Scientist: The target is a HipA-like protein from Saprospira grandis, with the sequence MRKATVLFKGEEAADIWQEKDGSFGFRYRDAWFADPLRPSIIFRMPKSQQEYRSEHLFAYFFSILPEGGFRKRLCRDLKIDEDDDFGLLLRLAVEDATGAITLKDVEDV

The starting minibinder is SEYVTRQMLAVMFAIESTKEFRKYIRDILLKNYGDEITEEEANKIADEVEKIRIDNLSKKDFSPDELREIRSQFRKILKKYLN

A model of the two together, with the target as the first chain:
Amino acid sequence: MRKATVLFKGEEAADIWQEKDGSFGFRYRDAWFADPLRPSIIFRMPKSQQEYRSEHLFAYFFSILPEGGFRKRLCRDLKIDEDDDFGLLLRLAVEDATGAITLKDVEDV
Amino acid sequence: SEYVTRQMLAVMFAIESTKEFRKYIRDILLKNYGDEITEEEANKIADEVEKIRIDNLSKKDFSPDELREIRSQFRKILKKYLN
Repeated sequence: MRKATVLFKGEEAADIWQEKDGSFGFRYRDAWFADPLRPSIIFRMPKSQQEYRSEHLFAYFFSILPEGGFRKRLCRDLKIDEDDDFGLLLRLAVEDATGAITLKDVEDV
Repeated sequence: SEYVTRQMLAVMFAIESTKEFRKYIRDILLKNYGDEITEEEANKIADEVEKIRIDNLSKKDFSPDELREIRSQFRKILKKYLN
């Protein structure tokens, strides 16, 4: 299982992980979820639900990944499997234009 | 354009507010293409991108192919104004 901490403006808000079967999970941290003053950090994954599961990498995280020729060059340079979306996500310090959501690598659990 | 279309797609999933979404799209466009487009054109592009976001607002799950298609639609919009 590979796992990263999801930060919102530098604060630990959630975890994202990939299971051995290749499926994905996302879960708001208990303190973040319970606090009504803490926002849903991703619009399409609101705090109406603490945990999300998916066969595919969640749309937000997939959408910040490079694609096409740039992805091929980047994966070649970093020696990452071009088809490994989660591996690419963990190795890249990718951000959307807001800069609010970042990842911190966490060792295998 | 790869960076810009990637950012458009990402904020589509991160941001609920039409006002905030349009602001970020316009800001990205002017930062990356300010020498090629006017503020009026940036607003028009943001409107077209917002329409695509709204058309997909009710959809709960997206496959990789669907996300690539949306990114392709964003690229086509940009092409109308940049080249």

Colleague: All structures and binding effects here are computed, and none is measured.

Scientist: What's the verdict on A to S at binder position 10, with N to Y at position 32?

Colleague: Predicted beneficial, so both enter the working design. In helix 1, the binder's A10 packs against target Y60 and makes a backbone hydrogen bond to target S63, whereas serine only grazes target S63, I64 and A97. Position 32, in helix 2, has no lasting target contact either way. Nearby contacts both form and break, so the gain has no clear cause.

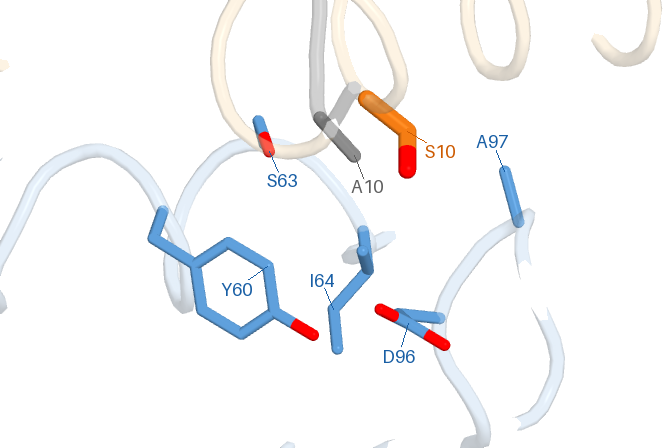
A to S at position 10 near target Y60, S63 and A97, with the old side chain gray, the new one orange and target residues blue. The close-ups each come from a single predicted structure, whose polar contacts are dashed; the text goes by what most predictions agree on, which may be fewer bonds.

Scientist: Would E to D at position 2 bind more weakly than the working design, or more strongly?

Colleague: Much more weakly, the prediction says. The binder's E2, in helix 1, hydrogen-bonds to the backbone of target E67. Aspartate keeps the charge but is one carbon shorter, and seems unable to reach.

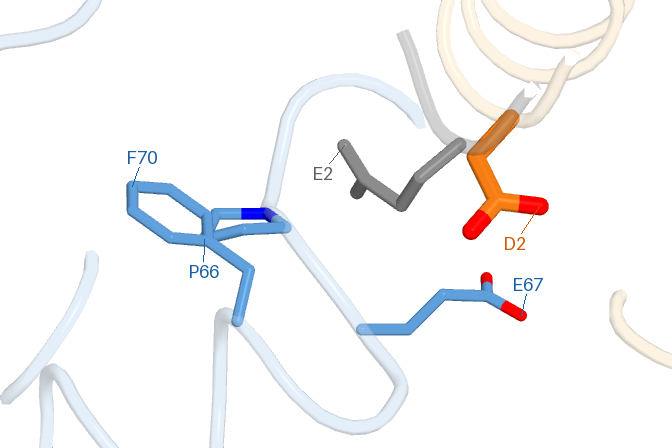
E to D at position 2, with target P66, E67 and F70.

Scientist: What's the likely effect of L to V at position 67?

Colleague: No real change is expected, and leucine stays. This helix 4 residue rests on target A59 and F62. Valine keeps both contacts and adds target S63, so a smaller hydrophobic side chain appears to serve equally well.

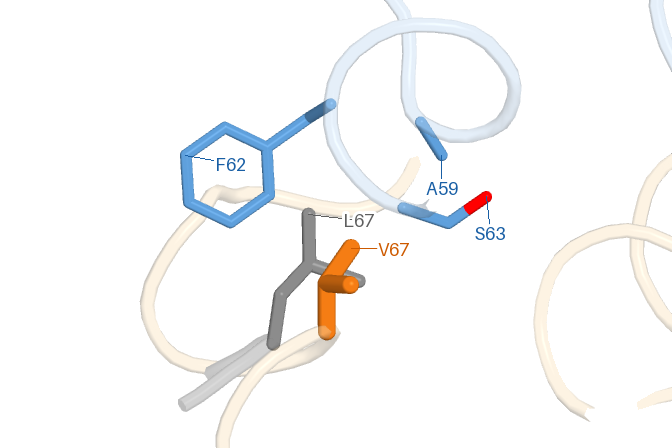
L to V at position 67, with target A59, F62 and S63.

Scientist: And the verdict on L to I at position 67, with R to L at position 71?

Colleague: Highly detrimental in the prediction. The variant cannot be placed reliably on the target, so its contacts are unknown. The binder's R71, also in helix 4, lies against target E67 and hydrogen-bonds to the backbone of target L65. Leucine's side chain cannot donate that bond, a plausible cause, though isoleucine may contribute.

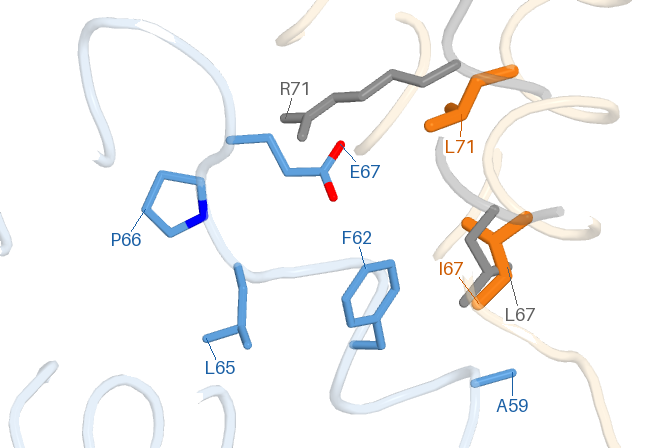
L to I at position 67 and R to L at position 71, with target F62, L65 and E67.

Scientist: Is binding weaker or stronger with Y to L at position 24 and E to D at position 40?

Colleague: Far weaker, most likely. The binder's Y24, in helix 2, packs against target A97, while leucine just brushes target T98. Position 40, in helix 3, makes no stable contact with either acid.

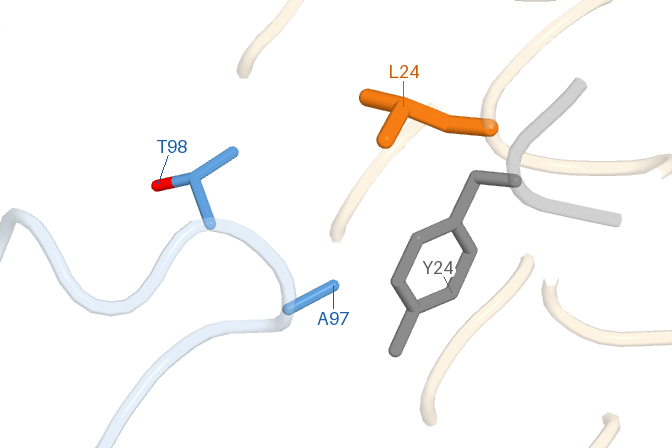
Y to L at position 24, with target A97 and T98.

Scientist: What does Y to L at position 24 do alone?

Colleague: It gives a large predicted loss, so the substitution at 40 isn't needed to explain the previous result. Leucine holds no steady contact here, and the binder's F13 again loses target S63. The long aromatic side chain probably spans a gap that leucine cannot.

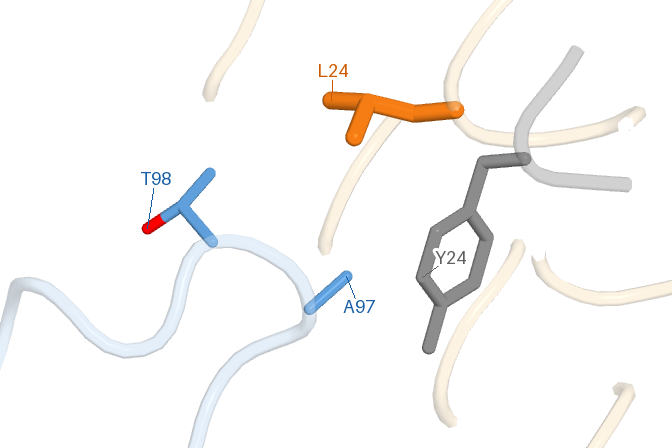
The lone Y to L substitution at position 24, with target A97 and T98.

Scientist: How do you judge R to Q at position 6, with I to A at position 15?

Colleague: Strongly detrimental, as modelled. The binder's R6, in helix 1, lies along target I64 and P66. Glutamine instead packs on target L65 and hydrogen-bonds to the backbone of I64 and L65. In the loop after helix 1, the binder's I15 skims target F43 and T98, and alanine skims only F43. The new bonds may not repay the lost bulk and charge, but the substitutions can't be separated.

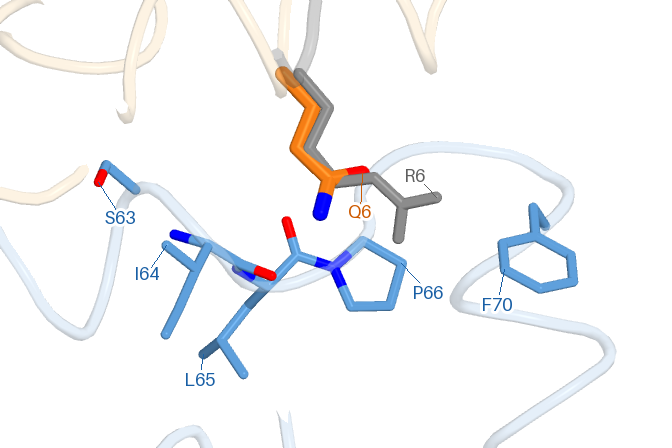
R to Q at position 6, with target I64, L65 and P66.

Scientist: Would K to M at position 60, with L to V at position 67, weaken binding or strengthen it?

Colleague: Strengthen it, most likely, and both join the working design. The binder's K60, in the loop before helix 4, has no steady contact, but methionine settles against target F43 and R44. An uncharged, flexible chain suits an aromatic ring and avoids repelling arginine. Valine again touches target A59, F62 and S63. Since it was neutral alone, methionine is the likelier contributor.

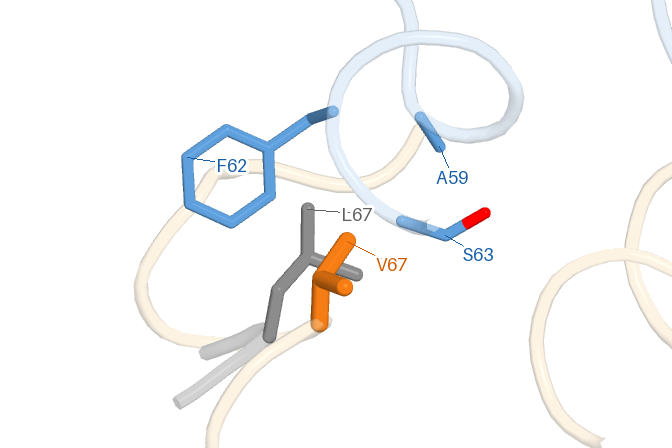
L to V at position 67, with target A59, F62 and S63.

Scientist: What should we expect from M to F at position 12, with Y to L at position 24?

Colleague: Little predicted change, so neither is kept. Position 12, in helix 1, only grazes target R44 with either side chain. At 24, tyrosine's packing on target A97 and T98 fades to a light touch. Leucine was costly before, so either phenylalanine compensates or this working design tolerates it better.

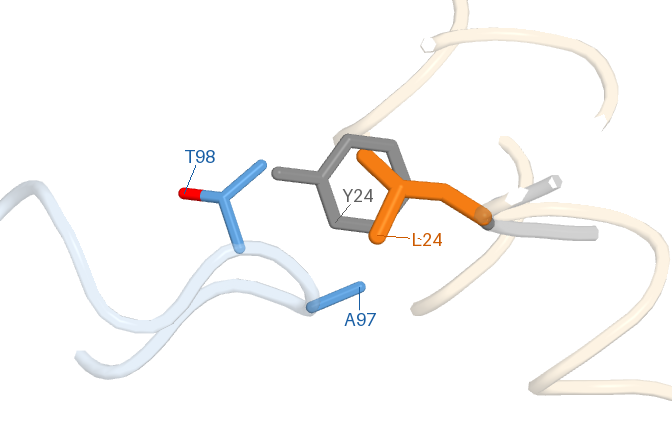
Y to L at position 24, with target A97 and T98.

Scientist: Your verdict on Q to L at position 7, with R to H at position 71?

Colleague: Predicted detrimental. The binder's Q7, in helix 1, hydrogen-bonds to the backbone of target A97, while leucine merely packs on target D96 and A97. The binder's R71 has a salt bridge to target E67 and a hydrogen bond to the backbone of target S63. Histidine, shorter and mostly uncharged, manages only a hydrogen bond to E67. Either loss could matter.

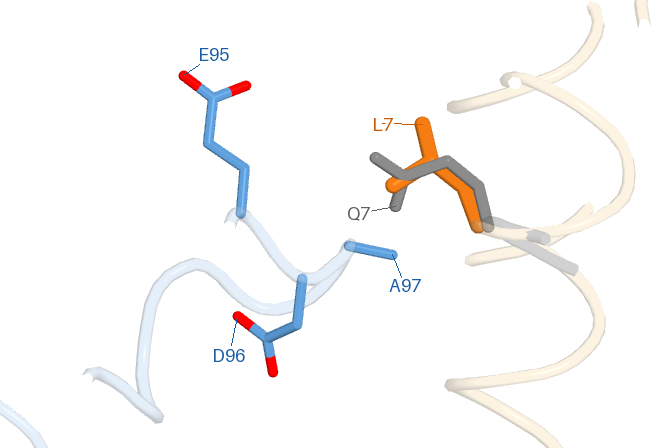
Q to L at position 7, with target E95, D96 and A97.

Scientist: Does F to E at position 13 make binding weaker or stronger?

Colleague: Much weaker, by the prediction. The binder's F13, in helix 1, nestles among target R44, A59, Y60 and S63. Glutamate still touches A59 and Y60, and gains a salt bridge to R44 and a backbone hydrogen bond to target F43. These apparently cannot make up for removing the ring and putting a charge in a largely nonpolar site.

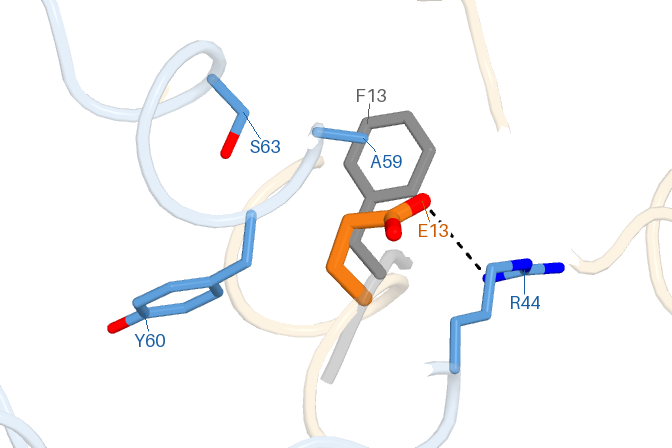
F to E at position 13, with target R44, A59, Y60 and S63.

Scientist: What's the likely effect of Q to N at position 7, with L to A at position 57?

Colleague: Likely a loss in binding. Asparagine preserves glutamine's packing and hydrogen bond at target A97. The binder's L57, in the loop after helix 3, packs against target F43 and makes a backbone hydrogen bond to target R44, whereas alanine only brushes R44. That points toward position 57, without isolating it.

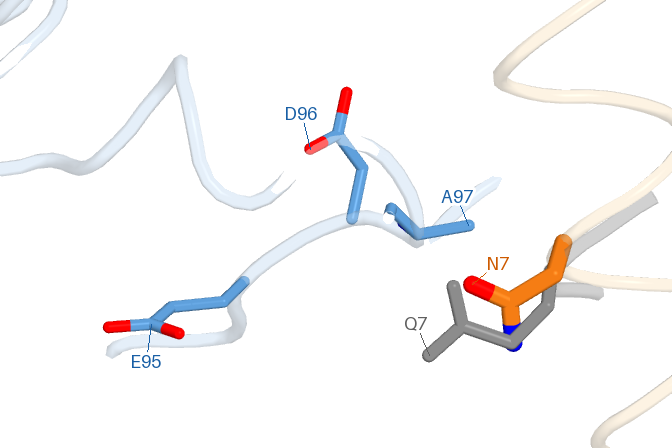
Q to N at position 7, with target E95, D96 and A97.

Scientist: What's the call on L to F at position 9, with R to G at position 71?

Colleague: Computed to be very detrimental, with no trustworthy placement on the target. The binder's L9, in helix 1, sits against target S63, where a ring may be too bulky. Glycine at 71 removes the side chain that pairs with target E67, and may also loosen helix 4.

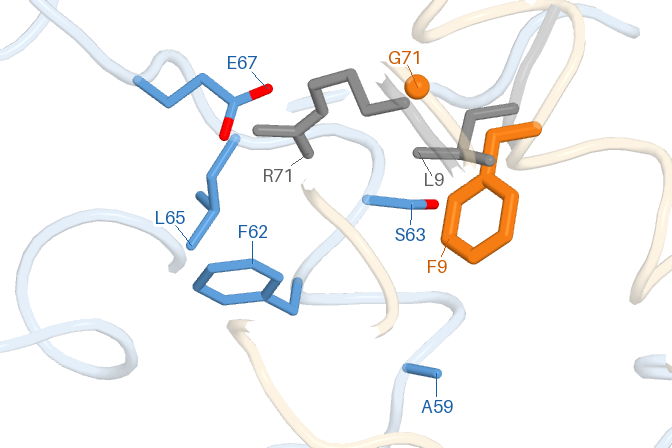
L to F at position 9 and R to G at position 71, with target S63, L65 and E67.

Scientist: Weaker or stronger with L to Y at position 9 and L to K at position 57?

Colleague: Far weaker, most likely, and again the binding arrangement is uncertain. Tyrosine might crowd target S63, while lysine replaces a hydrophobic partner of target F43 with a positive charge near target R44. Either could be responsible.

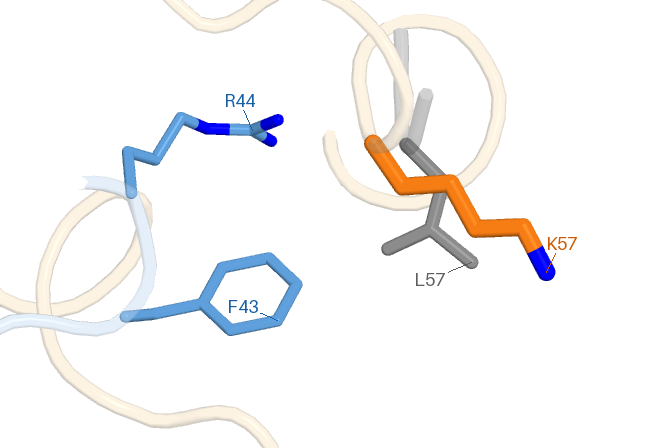
L to K at position 57, with target F43 and R44.

Scientist: What would K to R at position 23 do?

Colleague: Probably nothing much, so lysine stays. This helix 2 position keeps its charge and has no lasting target contact with either residue. Elsewhere, the binder's Y3 and F13 gain hydrogen bonds to target E95 and R44, without a predicted benefit.

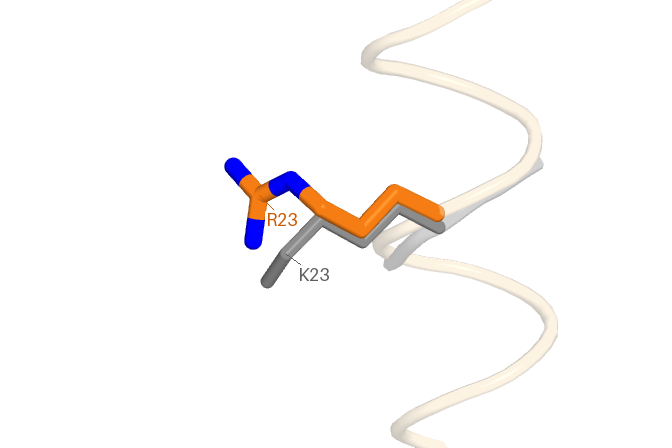
K to R at position 23, with no target residue close enough to draw.

Scientist: And the verdict on M to F at position 12 alone?

Colleague: Predicted beneficial, and it enters the working design. Methionine's glancing contact with target R44 becomes a backbone hydrogen bond, while the binder's L57 loses its own bond to R44. The binder's S10 now packs on target D96 and hydrogen-bonds to the backbone of target A97, and its R6 gains target I64. The ring may help indirectly by seating helix 1 better. That would fit its offsetting leucine at 24 earlier.

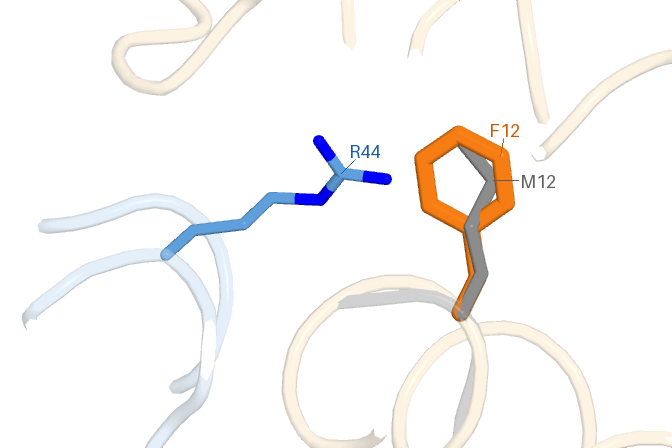
M to F at position 12, with target R44.

Scientist: Would Q to R at position 7, with R to M at position 71, bind more weakly or more strongly?

Colleague: Much more weakly, as modelled. The binder's Q7 hydrogen-bonds to the backbone of target E95 and A97, but arginine hardly engages that loop despite its acidic residues. Methionine at 71 loses the salt bridge to target E67. The binder's R68 gains one, but its R75 loses one and its S10 lets go of the target. Both substitutions may contribute.

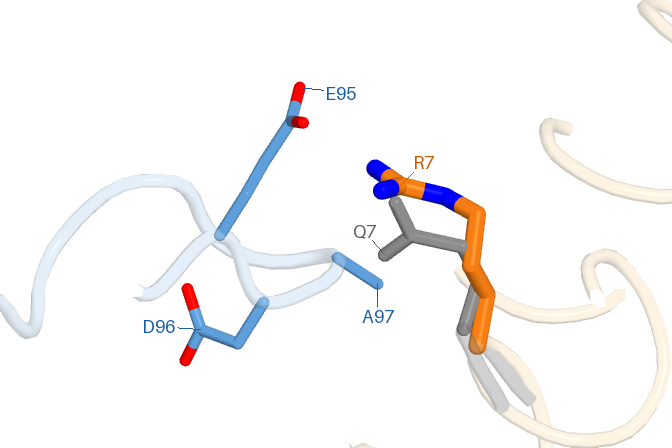
Q to R at position 7, with target E95, D96 and A97.

Scientist: What's the likely effect of E to D at both positions 2 and 41?

Colleague: Likely no real change, so neither is kept. Aspartate at 2 gives up glutamate's packing and hydrogen bond at target E67 while staying near that like charge. Position 41, in helix 3, has no steady contact either way. The binder's R68 gains a salt bridge to target E67, which might explain why shortening position 2 was so costly earlier but not here.

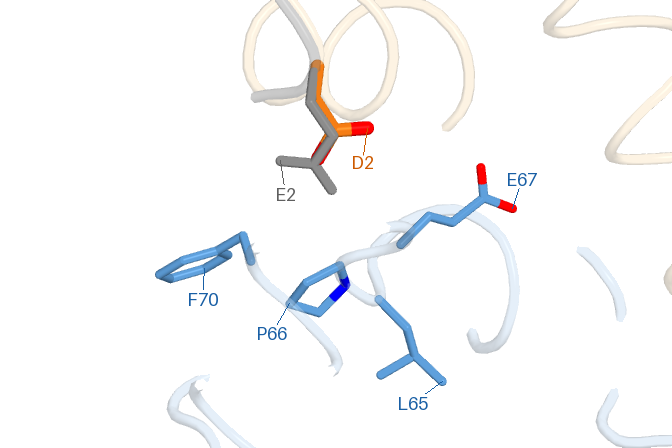
E to D at position 2, with target L65, P66, E67 and F70.

Scientist: Which design is best overall?

Colleague: The working design, predicted to bind far better than the start, with a confidently modelled interface. It carries A to S at position 10, M to F at 12, N to Y at 32, K to M at 60 and L to V at 67.

Its sequence is SEYVTRQMLSVFFAIESTKEFRKYIRDILLKYYGDEITEEEANKIADEVEKIRIDNLSKMDFSPDEVREIRSQFRKILKKYLN

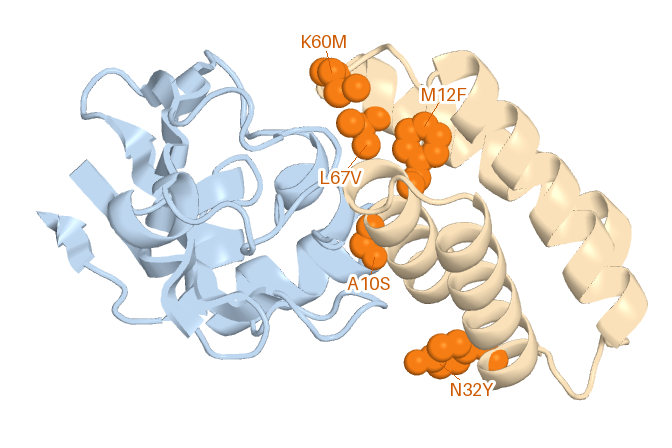
The final complex, with the target pale blue, the binder pale orange and side chains that differ from the start as orange spheres.

Scientist: So what does this target want from a binder?

Colleague: The predictions favor nonpolar cover around target F43, R44, A59 and Y60, supplied by the binder's F13, L57 and M60, with F12 alongside. Leucine or valine at binder position 67 suits target A59 and F62. At the target's loop from E95 to T98, they favor a hydrogen-bonding amide at binder position 7 and tyrosine at 24. The binder's R6 follows target I64 to P66, and its R71 pairs with target E67. Glutamate is the safer choice at binder position 2.

They disfavor an acid at binder position 13 and leucine at 24. More tentatively, since these substitutions came in pairs, avoid aromatic rings at 9, a small or charged residue at 57, and losing the arginine at 6 or 71.